# Designing a minibinder for DsrE

The binder covers a helix on the sulfur reduction protein DsrE, from a Clostridiaceae bacterium, along with neighbouring loops and helical turns. This surface mixes nonpolar side chains with charged ones. Every structure here is computed, and every outcome reflects a model's assessment of the interface, not a measurement.

Target sequence, possibly one domain of the protein: MVDFEDFYYHNTSSPGIAVSDPIFREKEPDLEVMLAAYDEVRRSGVTVVALSSDAVGVGDEPHGRELMMHFLERVCNHQELPDEVLVYHRGVLLFEKGSKALRFFEILCDMEVVVKACGESLERYGIDLPIRKIRTVSMAEITTSLLRADRVVRP

Starting binder, 64 residues in three helices: SLKAFLLRLNEEYPDGSMPEVIEELREYADDPNNSPEDQRDAEKLRKYFYRRYILEQRAAAAAQ

In silico complex, binder last:
């Protein structure tokens, strides 16, 4: 099984290891890799990340917002990306103009992580979604996603 | 089954490309005749290979 994030970073930063690494050239269609990935996806369940705030924790919002940026960065670089990211209530402030979080949501969308934003919250806080792939959904759909998930991560 | 499909895919496309594997998995995942469990697993597998493909494309562009 190939570590997706280690593959990405080694290819860009470690010439000694990358020079002899057959992974980049001989993986497709490598039956052994396909069967290993098949076994891994069968074991995995649905993981969702729930962002009900623009900050991690309660109180000390400047530090909480800093931790949120670190959390999002680590999610984007994690070997196991979530299936969905659900954003509602004050979480939608992560989409406001100039937010440092926007680059992380672009990465998640590029990697086909499903990002859902609560339409009522967007309207309440006057947020225009800046990323086309982010889906505007009802709180009912967000609730369904939470109830059907095998794992919910709420920072 | 999805496993049987992967074995046949390897036999039919021994020199197949990553885009072809990704497309075949997409078709499998979208086919309602396949079990819901296999469709779910095929979609996860499609994303796994799609993400690797995107990283390879970015690495190739950075080597310019």
């Amino acid at each position: 099984m190939v570590d997706f994030e280690d593959f990405y970073y080694h290819n860009t930063s470690s010439p000694g290891i990358a020079v002899s690494d057959p992974i980049f050239r001989e993986k497709e269609p490598d039956l052994e890799v396909m069967l290993a990935a098949y076994d891994e996806v069968r074991r995995s369940g649905v993981t969702v990340v729930a962002l009900s705030s623009d900050a991690v924790g309660v109180g000390d919002e400047p530090h909480g917002r800093e931790l949120m940026m670190h959390f999002l960065e680590r999610v984007c670089n994690h070997q196991e990306l979530p299936d969905e990211v659900l954003v509602y209530h004050r979480g939608v402030l992560l989409f406001e103009k100039g937010s440092k979080a926007l680059r992380f949501f672009e990465i998640l969308c590029d990697m086909e992580v499903v990002v859902k934003a609560c339409g009522e919250s967007l309207e309440r806080y006057g947020i225009d979604l800046p990323i086309r792939k982010i889906r505007t959904v009802s709180m009912a759909e967000i609730t369904t996603s939470l109830l059907r998930a095998d794992r919910v991560v709420r920072p | 089954s999805l496993k049987a499909f992967l074995l046949r895919l390897n036999e039919e496309y021994p020199d197949g490309s990553m885009p072809e594997v990704i497309e075949e998995l997409r078709e499998y995942a979208d086919d309602p005749n396949n079990s819901p469990e296999d469709q779910r697993d095929a979609e996860k597998l499609r994303k796994y290979f799609y993400r690797r493909y995107i990283l390879e494309q970015r690495a190739a562009a950075a080597a310019q």

Each variant makes its replacements in the best design so far and is compared with it.

## The central helix and its borders

Problem. What does Asp41→Tyr do in binder helix 3?

Solution. It comes out level in the prediction and is not kept. The pose shifts, but tyrosine rests against target Arg42 as aspartate does, so the ring finds no new partner.

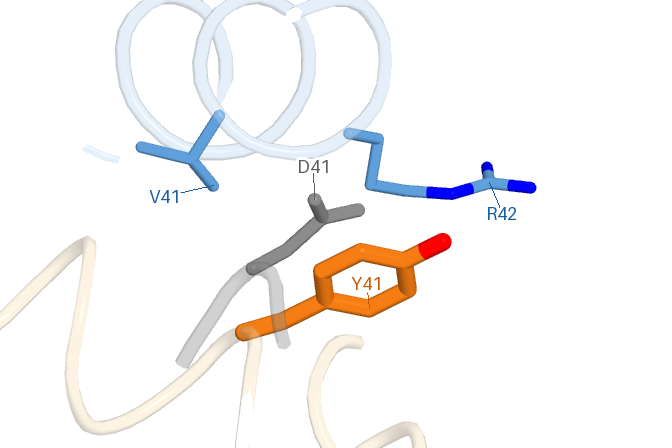
Asp41→Tyr near target Val41 and Arg42, with the old side chain gray, the new one orange and target residues blue. Only one of the repeated predictions is pictured each time, with dashes for its possible hydrogen bonds; some don't hold up in repeat predictions, and the text doesn't count them.

Problem. How do Met18→Ile, Arg40→Tyr and Arg52→Lys fare together?

Solution. The variant comes out behind. Ile18 and Tyr40 replace marginal contacts, reaching target Lys27 and Pro29, and target Val46, respectively. However, Lys52 loses target Phe4, and the shifted binder gives up a hydrogen bond to the target Ser44 backbone and a salt bridge to target Asp110. No single replacement can be blamed.

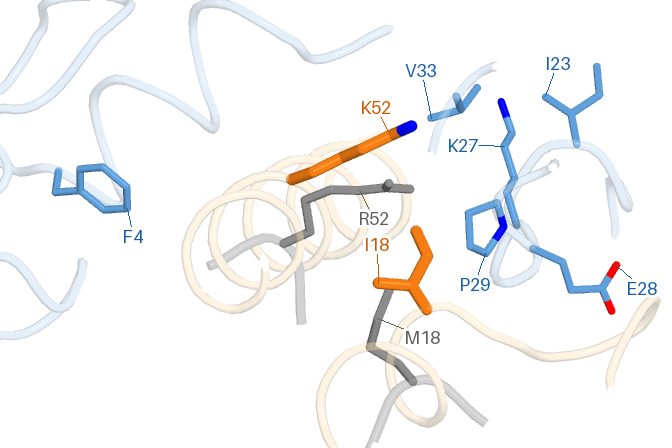
Met18→Ile and Arg52→Lys near target Phe4, Lys27 and Pro29.

Problem. What follows from Arg51→Phe in helix 3?

Solution. The prediction puts it behind. Phenylalanine keeps arginine's contacts with target Leu81 and Met111 and adds Asn77 and Gln79, but the hydrogen bond to the Met111 backbone disappears. This site probably needs a donor as well as bulk.

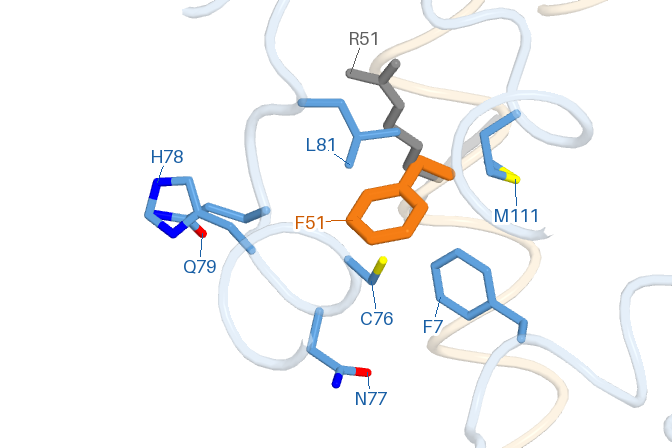
Arg51→Phe near target Gln79, Leu81 and Met111, with the old binder laid onto the new pose.

Problem. What happens with Met18→Lys, Arg52→Thr and Glu56→Trp?

Solution. This variant falls far behind. Originally, binder Arg52 touches target Phe4, Met18 grazes target Glu28, and Glu56 grazes target Phe7 and Phe24. The model cannot place the new binder reliably, so contacts offer no explanation.

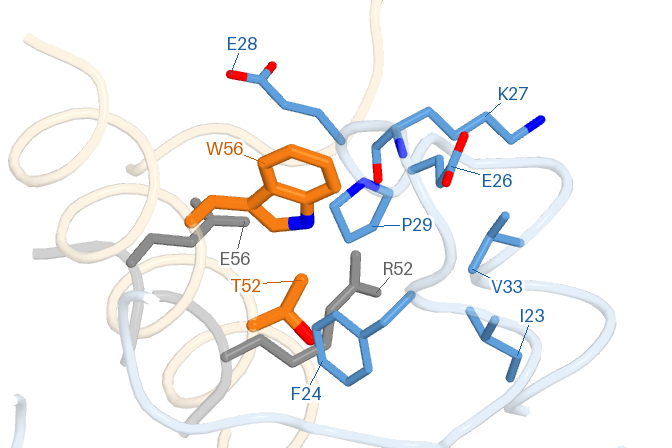
Glu56→Trp and Arg52→Thr near target Ile23, Phe24 and Glu26.

Problem. How does helix 3 respond to Lys44→Glu, Arg52→Leu and Arg58→Leu?

Solution. The design comes out far behind. Glu44 still touches target Val41, but loses lysine's hydrogen bonds to target Ser44 and Gly45 and brings negative charge near target Asp83. Leu52 loses target Phe4, while Leu58 trades the target Asp110 salt bridge for contact with Phe4. Repulsion is a plausible contributor, though it is not isolated.

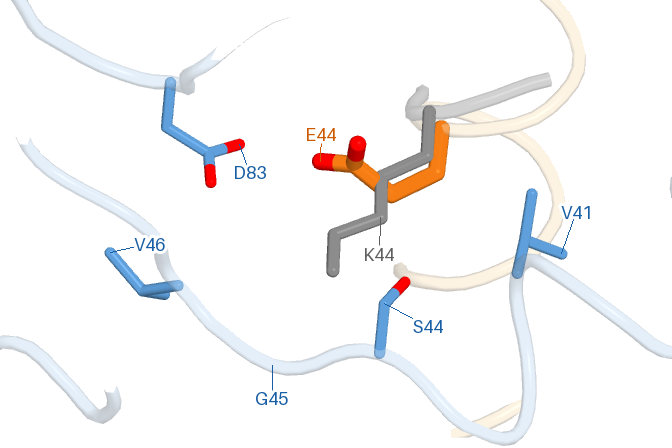
Lys44→Glu near target Val41, Ser44, Gly45 and Asp83.

Problem. What is the effect of Leu45→Ile in helix 3?

Solution. It lands far behind in the prediction, despite adding target Tyr38 and Val41 to leucine's contact with Ala37. The binder shifts and loses its bonds to the target Ser44 backbone and Asp110. Isoleucine branches next to the backbone, which may suit this helical position poorly.

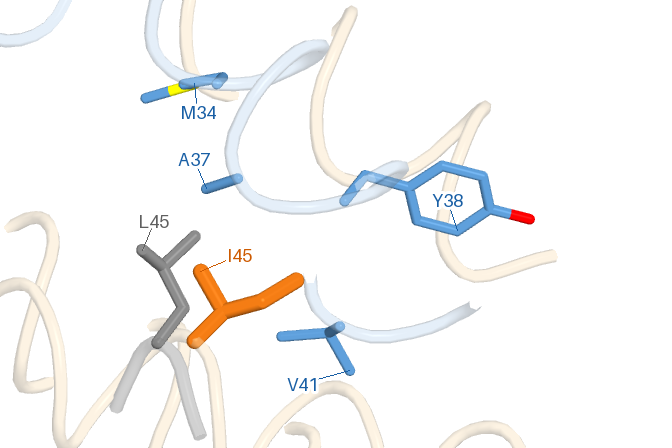
Leu45→Ile near target Ala37, Tyr38 and Val41.

Problem. What does Ala59→Met change, late in helix 3?

Solution. The variant comes out level. Neither side chain touches the target consistently, so the extra length seems to go unused.

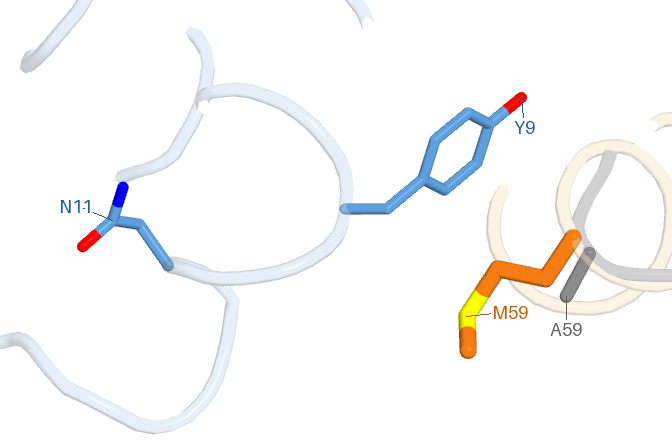
Ala59→Met near target Tyr9 and Asn11.

Problem. Where do Tyr13→Lys, Leu45→Phe and Lys47→Val leave the design?

Solution. They leave it behind in the prediction. Binder loop position 13 has no steady partner either way. Phe45 trades target Ala37 for Tyr38 and Val41, and Val47 touches target Glu112 without lysine's hydrogen bond to its backbone. Either change might account for the setback.

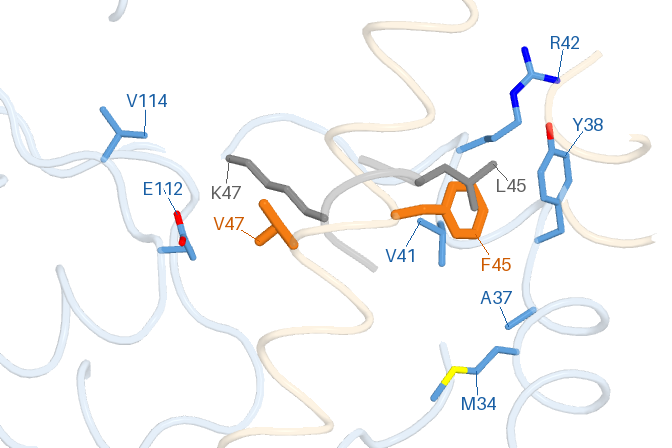
Leu45→Phe and Lys47→Val near target Ala37, Tyr38, Val41 and Glu112.

## The flanking helices and the acidic edge

Problem. How does Asn10→Tyr fare in helix 1?

Solution. The prediction is about even. Asparagine touches target Leu31, and tyrosine also covers Asp30 and Met34. The shifted binder loses contacts with target Leu35 and Arg42, perhaps cancelling the gain.

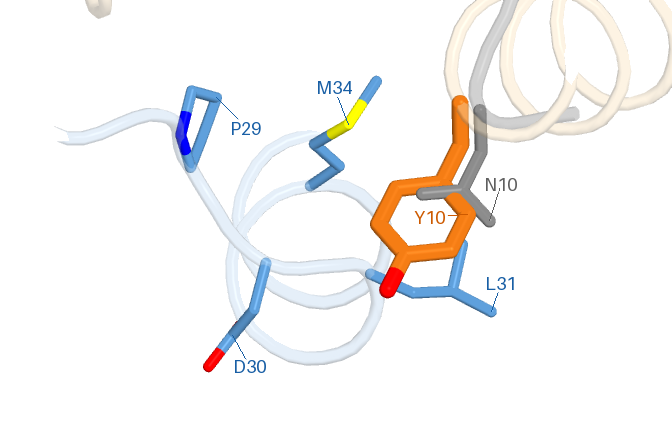
Asn10→Tyr near target Asp30, Leu31 and Met34, with the old binder laid onto the new pose.

Problem. What comes of Glu56→Gln in helix 3?

Solution. It comes out level. Glutamate only grazes target Phe24, whereas glutamine rests against it and hydrogen-bonds to its backbone. An amide can donate where a carboxylate cannot, but the new bond brings no clear predicted advantage.

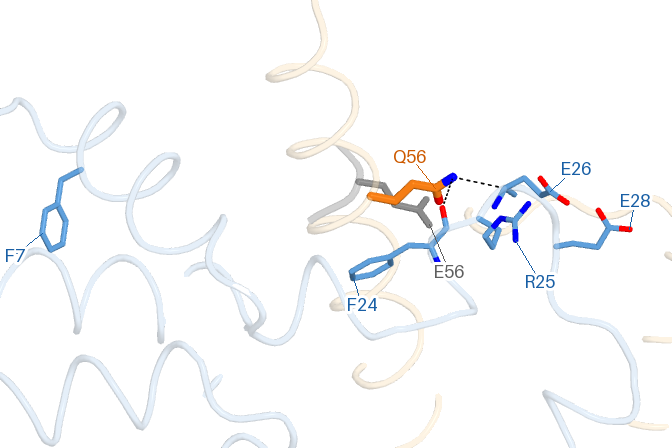
Glu56→Gln near target Phe7 and Phe24.

Problem. What does Lys47→Glu do in helix 3?

Solution. The variant comes out far behind, with no dependable placement on the target. Lysine hydrogen-bonds to the target Glu112 backbone. Glutamate cannot donate that bond and would face an acidic neighbourhood, a likely explanation that the uncertain structure cannot confirm.

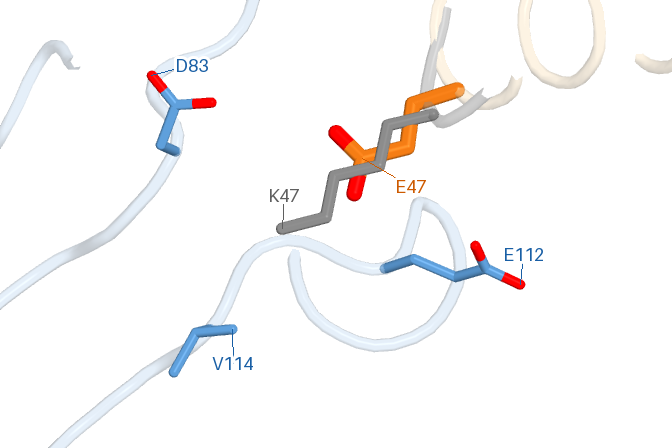
Lys47→Glu near target Asp83, Glu112 and Val114.

Problem. What about Leu2→Pro, at the start of helix 1?

Solution. This comes out behind. Proline still touches target Tyr38, but the pose moves: binder Leu6 loses Tyr38, binder Lys44 loses a hydrogen bond to target Ser44, and binder Glu56 approaches the like charge of target Glu26. The rigid ring may alter how the helix sits.

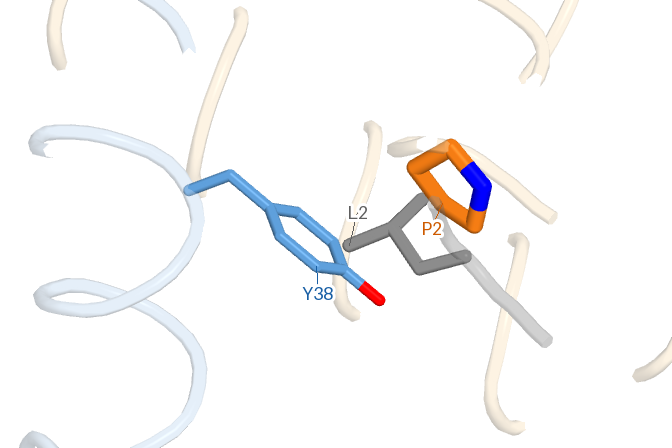
Leu2→Pro beside target Tyr38.

## The loops along helix 3

Problem. What is the effect of Leu55→Arg?

Solution. It comes out ahead in the prediction and becomes the best design so far. Arginine keeps leucine's contact with target Met111 and adds hydrogen bonds to the backbones of target Cys76 and His78. Binder Arg51 also gains one to the target Glu112 backbone. A long side chain with a donor tip seems to suit this mix of nonpolar surface and carbonyls.

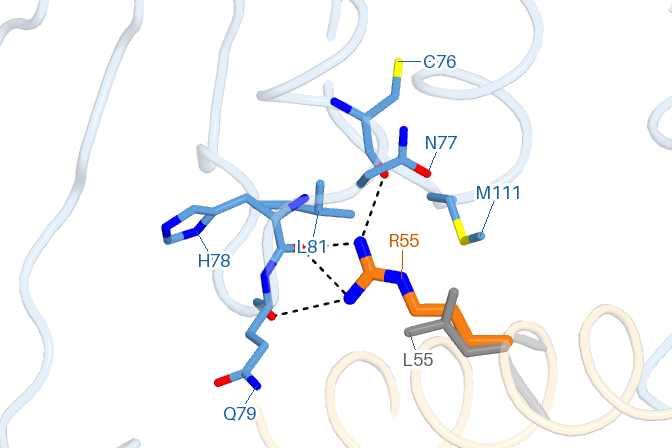
Leu55→Arg near target Cys76, His78 and Met111, with the old binder laid onto the new pose.

Problem. With Arg55 in place, how do Leu7→His, Met18→Tyr and Lys44→Arg fare?

Solution. The variant comes out ahead, and all three replacements are carried forward. His7 keeps the contact with target Leu31. Tyr18, in helix 2, extends methionine's contact with target Pro29 to Phe24, Lys27 and Glu28. Arg44 hydrogen-bonds to target Ser44 and the Val41 and Gly45 backbones, and adds a salt bridge to target Asp83. Binder Glu37 and Asp41 now pair with target Arg42, though binder Arg55 loses its bond to target Cys76. Tyr18 and Arg44 look like contributors, but neither is tested alone.

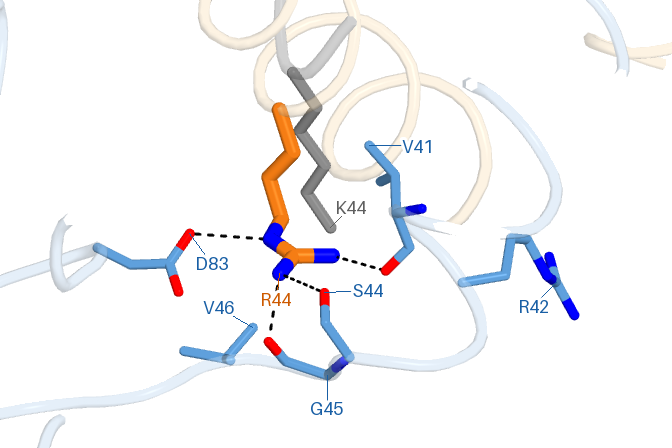
Lys44→Arg near target Val41, Ser44, Gly45 and Asp83.

## Charged contacts and their surroundings

Problem. What does Glu37→Ser do in helix 3?

Solution. It comes out level and is not kept. Serine loses glutamate's salt bridge to target Arg42, which suggests that this pairing is dispensable, perhaps because binder Asp41 also serves Arg42.

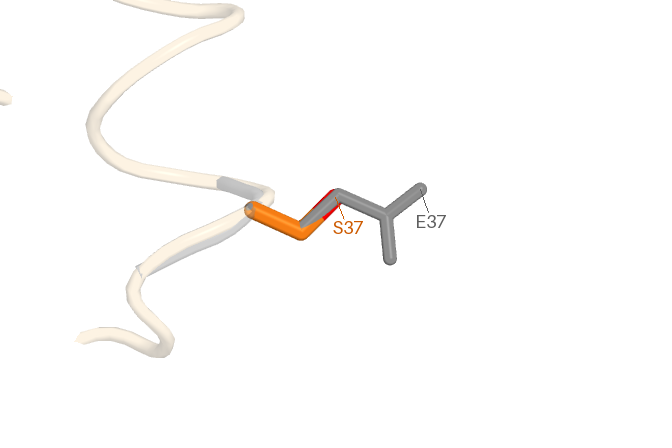
Glu37→Ser, with the old binder laid onto the new pose and no target residue close enough to be drawn.

Problem. What results from Lys3→Arg, Asn10→Asp and Ala61→His?

Solution. The prediction hardly moves. Arg3 keeps target Leu35 and Tyr38 and adds a salt bridge to target Asp39. Asp10 preserves asparagine's contact and backbone hydrogen bond with target Leu31, while position 61 still has no steady partner.

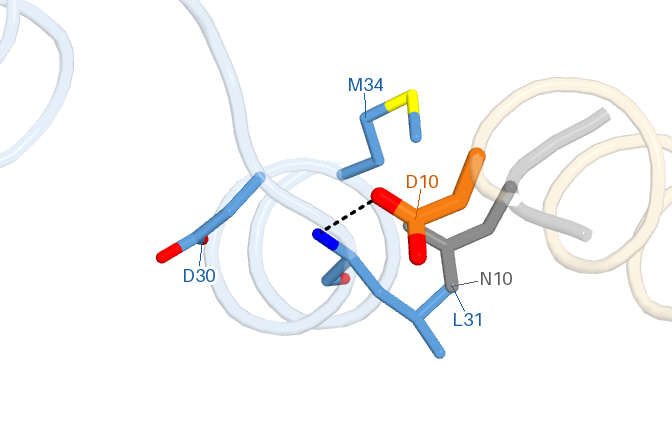
Asn10→Asp near target Asp30, Leu31 and Met34.

Problem. How do Arg44→His, Phe49→Met and Ala62→Phe fare in helix 3?

Solution. They come out far behind, and the binder's position becomes uncertain. Histidine is shorter than arginine and usually neutral, so it probably cannot sustain the bridge to target Asp83. Methionine removes the ring lying against target Met34 and Ala37, and Ala62 only grazes target Tyr9 beforehand. Their effects cannot be separated.

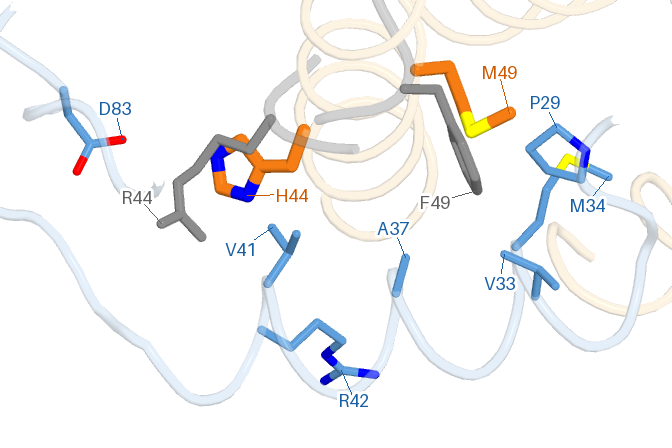
Arg44→His and Phe49→Met near target Met34, Ala37, Val41 and Asp83.

Problem. What follows from Arg58→Ala in helix 3?

Solution. The variant comes out level and is not kept. Alanine loses both the hydrogen bond to target Tyr8 and the salt bridge to target Asp110, so these appear to add little here.

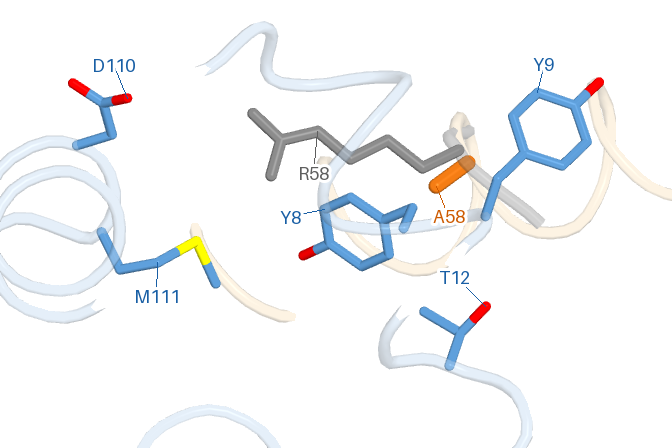
Arg58→Ala near target Tyr8 and Asp110.

## The whole interface

The best design overall carries Leu7→His, Met18→Tyr, Lys44→Arg and Leu55→Arg. It comes out far ahead of the start in the prediction, with a confidently modelled interface.

Final sequence: SLKAFLHRLNEEYPDGSYPEVIEELREYADDPNNSPEDQRDAERLRKYFYRRYIREQRAAAAAQ

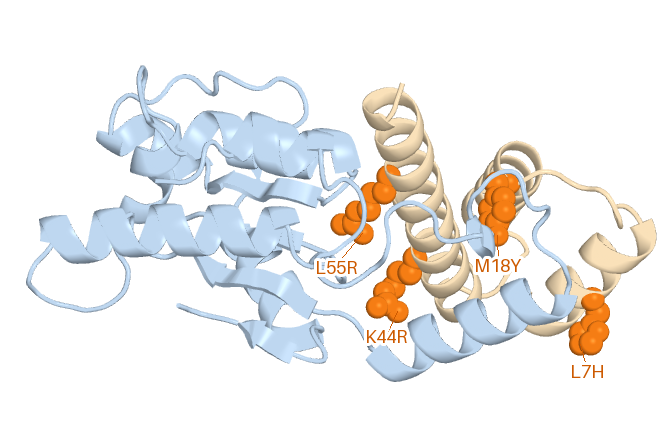
The final complex, with the target pale blue, the binder pale orange and side chains that differ from the start as orange spheres.

The predictions favor long, positively charged hydrogen-bond donors along binder helix 3. Arg44 faces target Gly45 and Asp83, Lys47 and Arg51 meet the target backbone at Met111 and Glu112, and Arg55 reaches target His78 and Gln79. Single replacements support positions 47, 51 and 55, while the evidence for 44 comes from combinations.

Against the target helix from Leu31 to Val41, they favor keeping binder Leu2 and Leu45, alongside Leu6, Tyr48 and Phe49, none of which is varied alone. Binder Tyr18 covers the target's Pro29 loop, though its own contribution is uncertain. Binder positions 10, 37, 41, 56, 58 and 59 tolerate the single replacements tried.

The predictions argue against glutamate at binder position 47 and probably 44, phenylalanine at 51, isoleucine at 45 and proline at 2. Extra contact alone does not earn a better prediction, especially when it displaces a hydrogen bond to the target's backbone.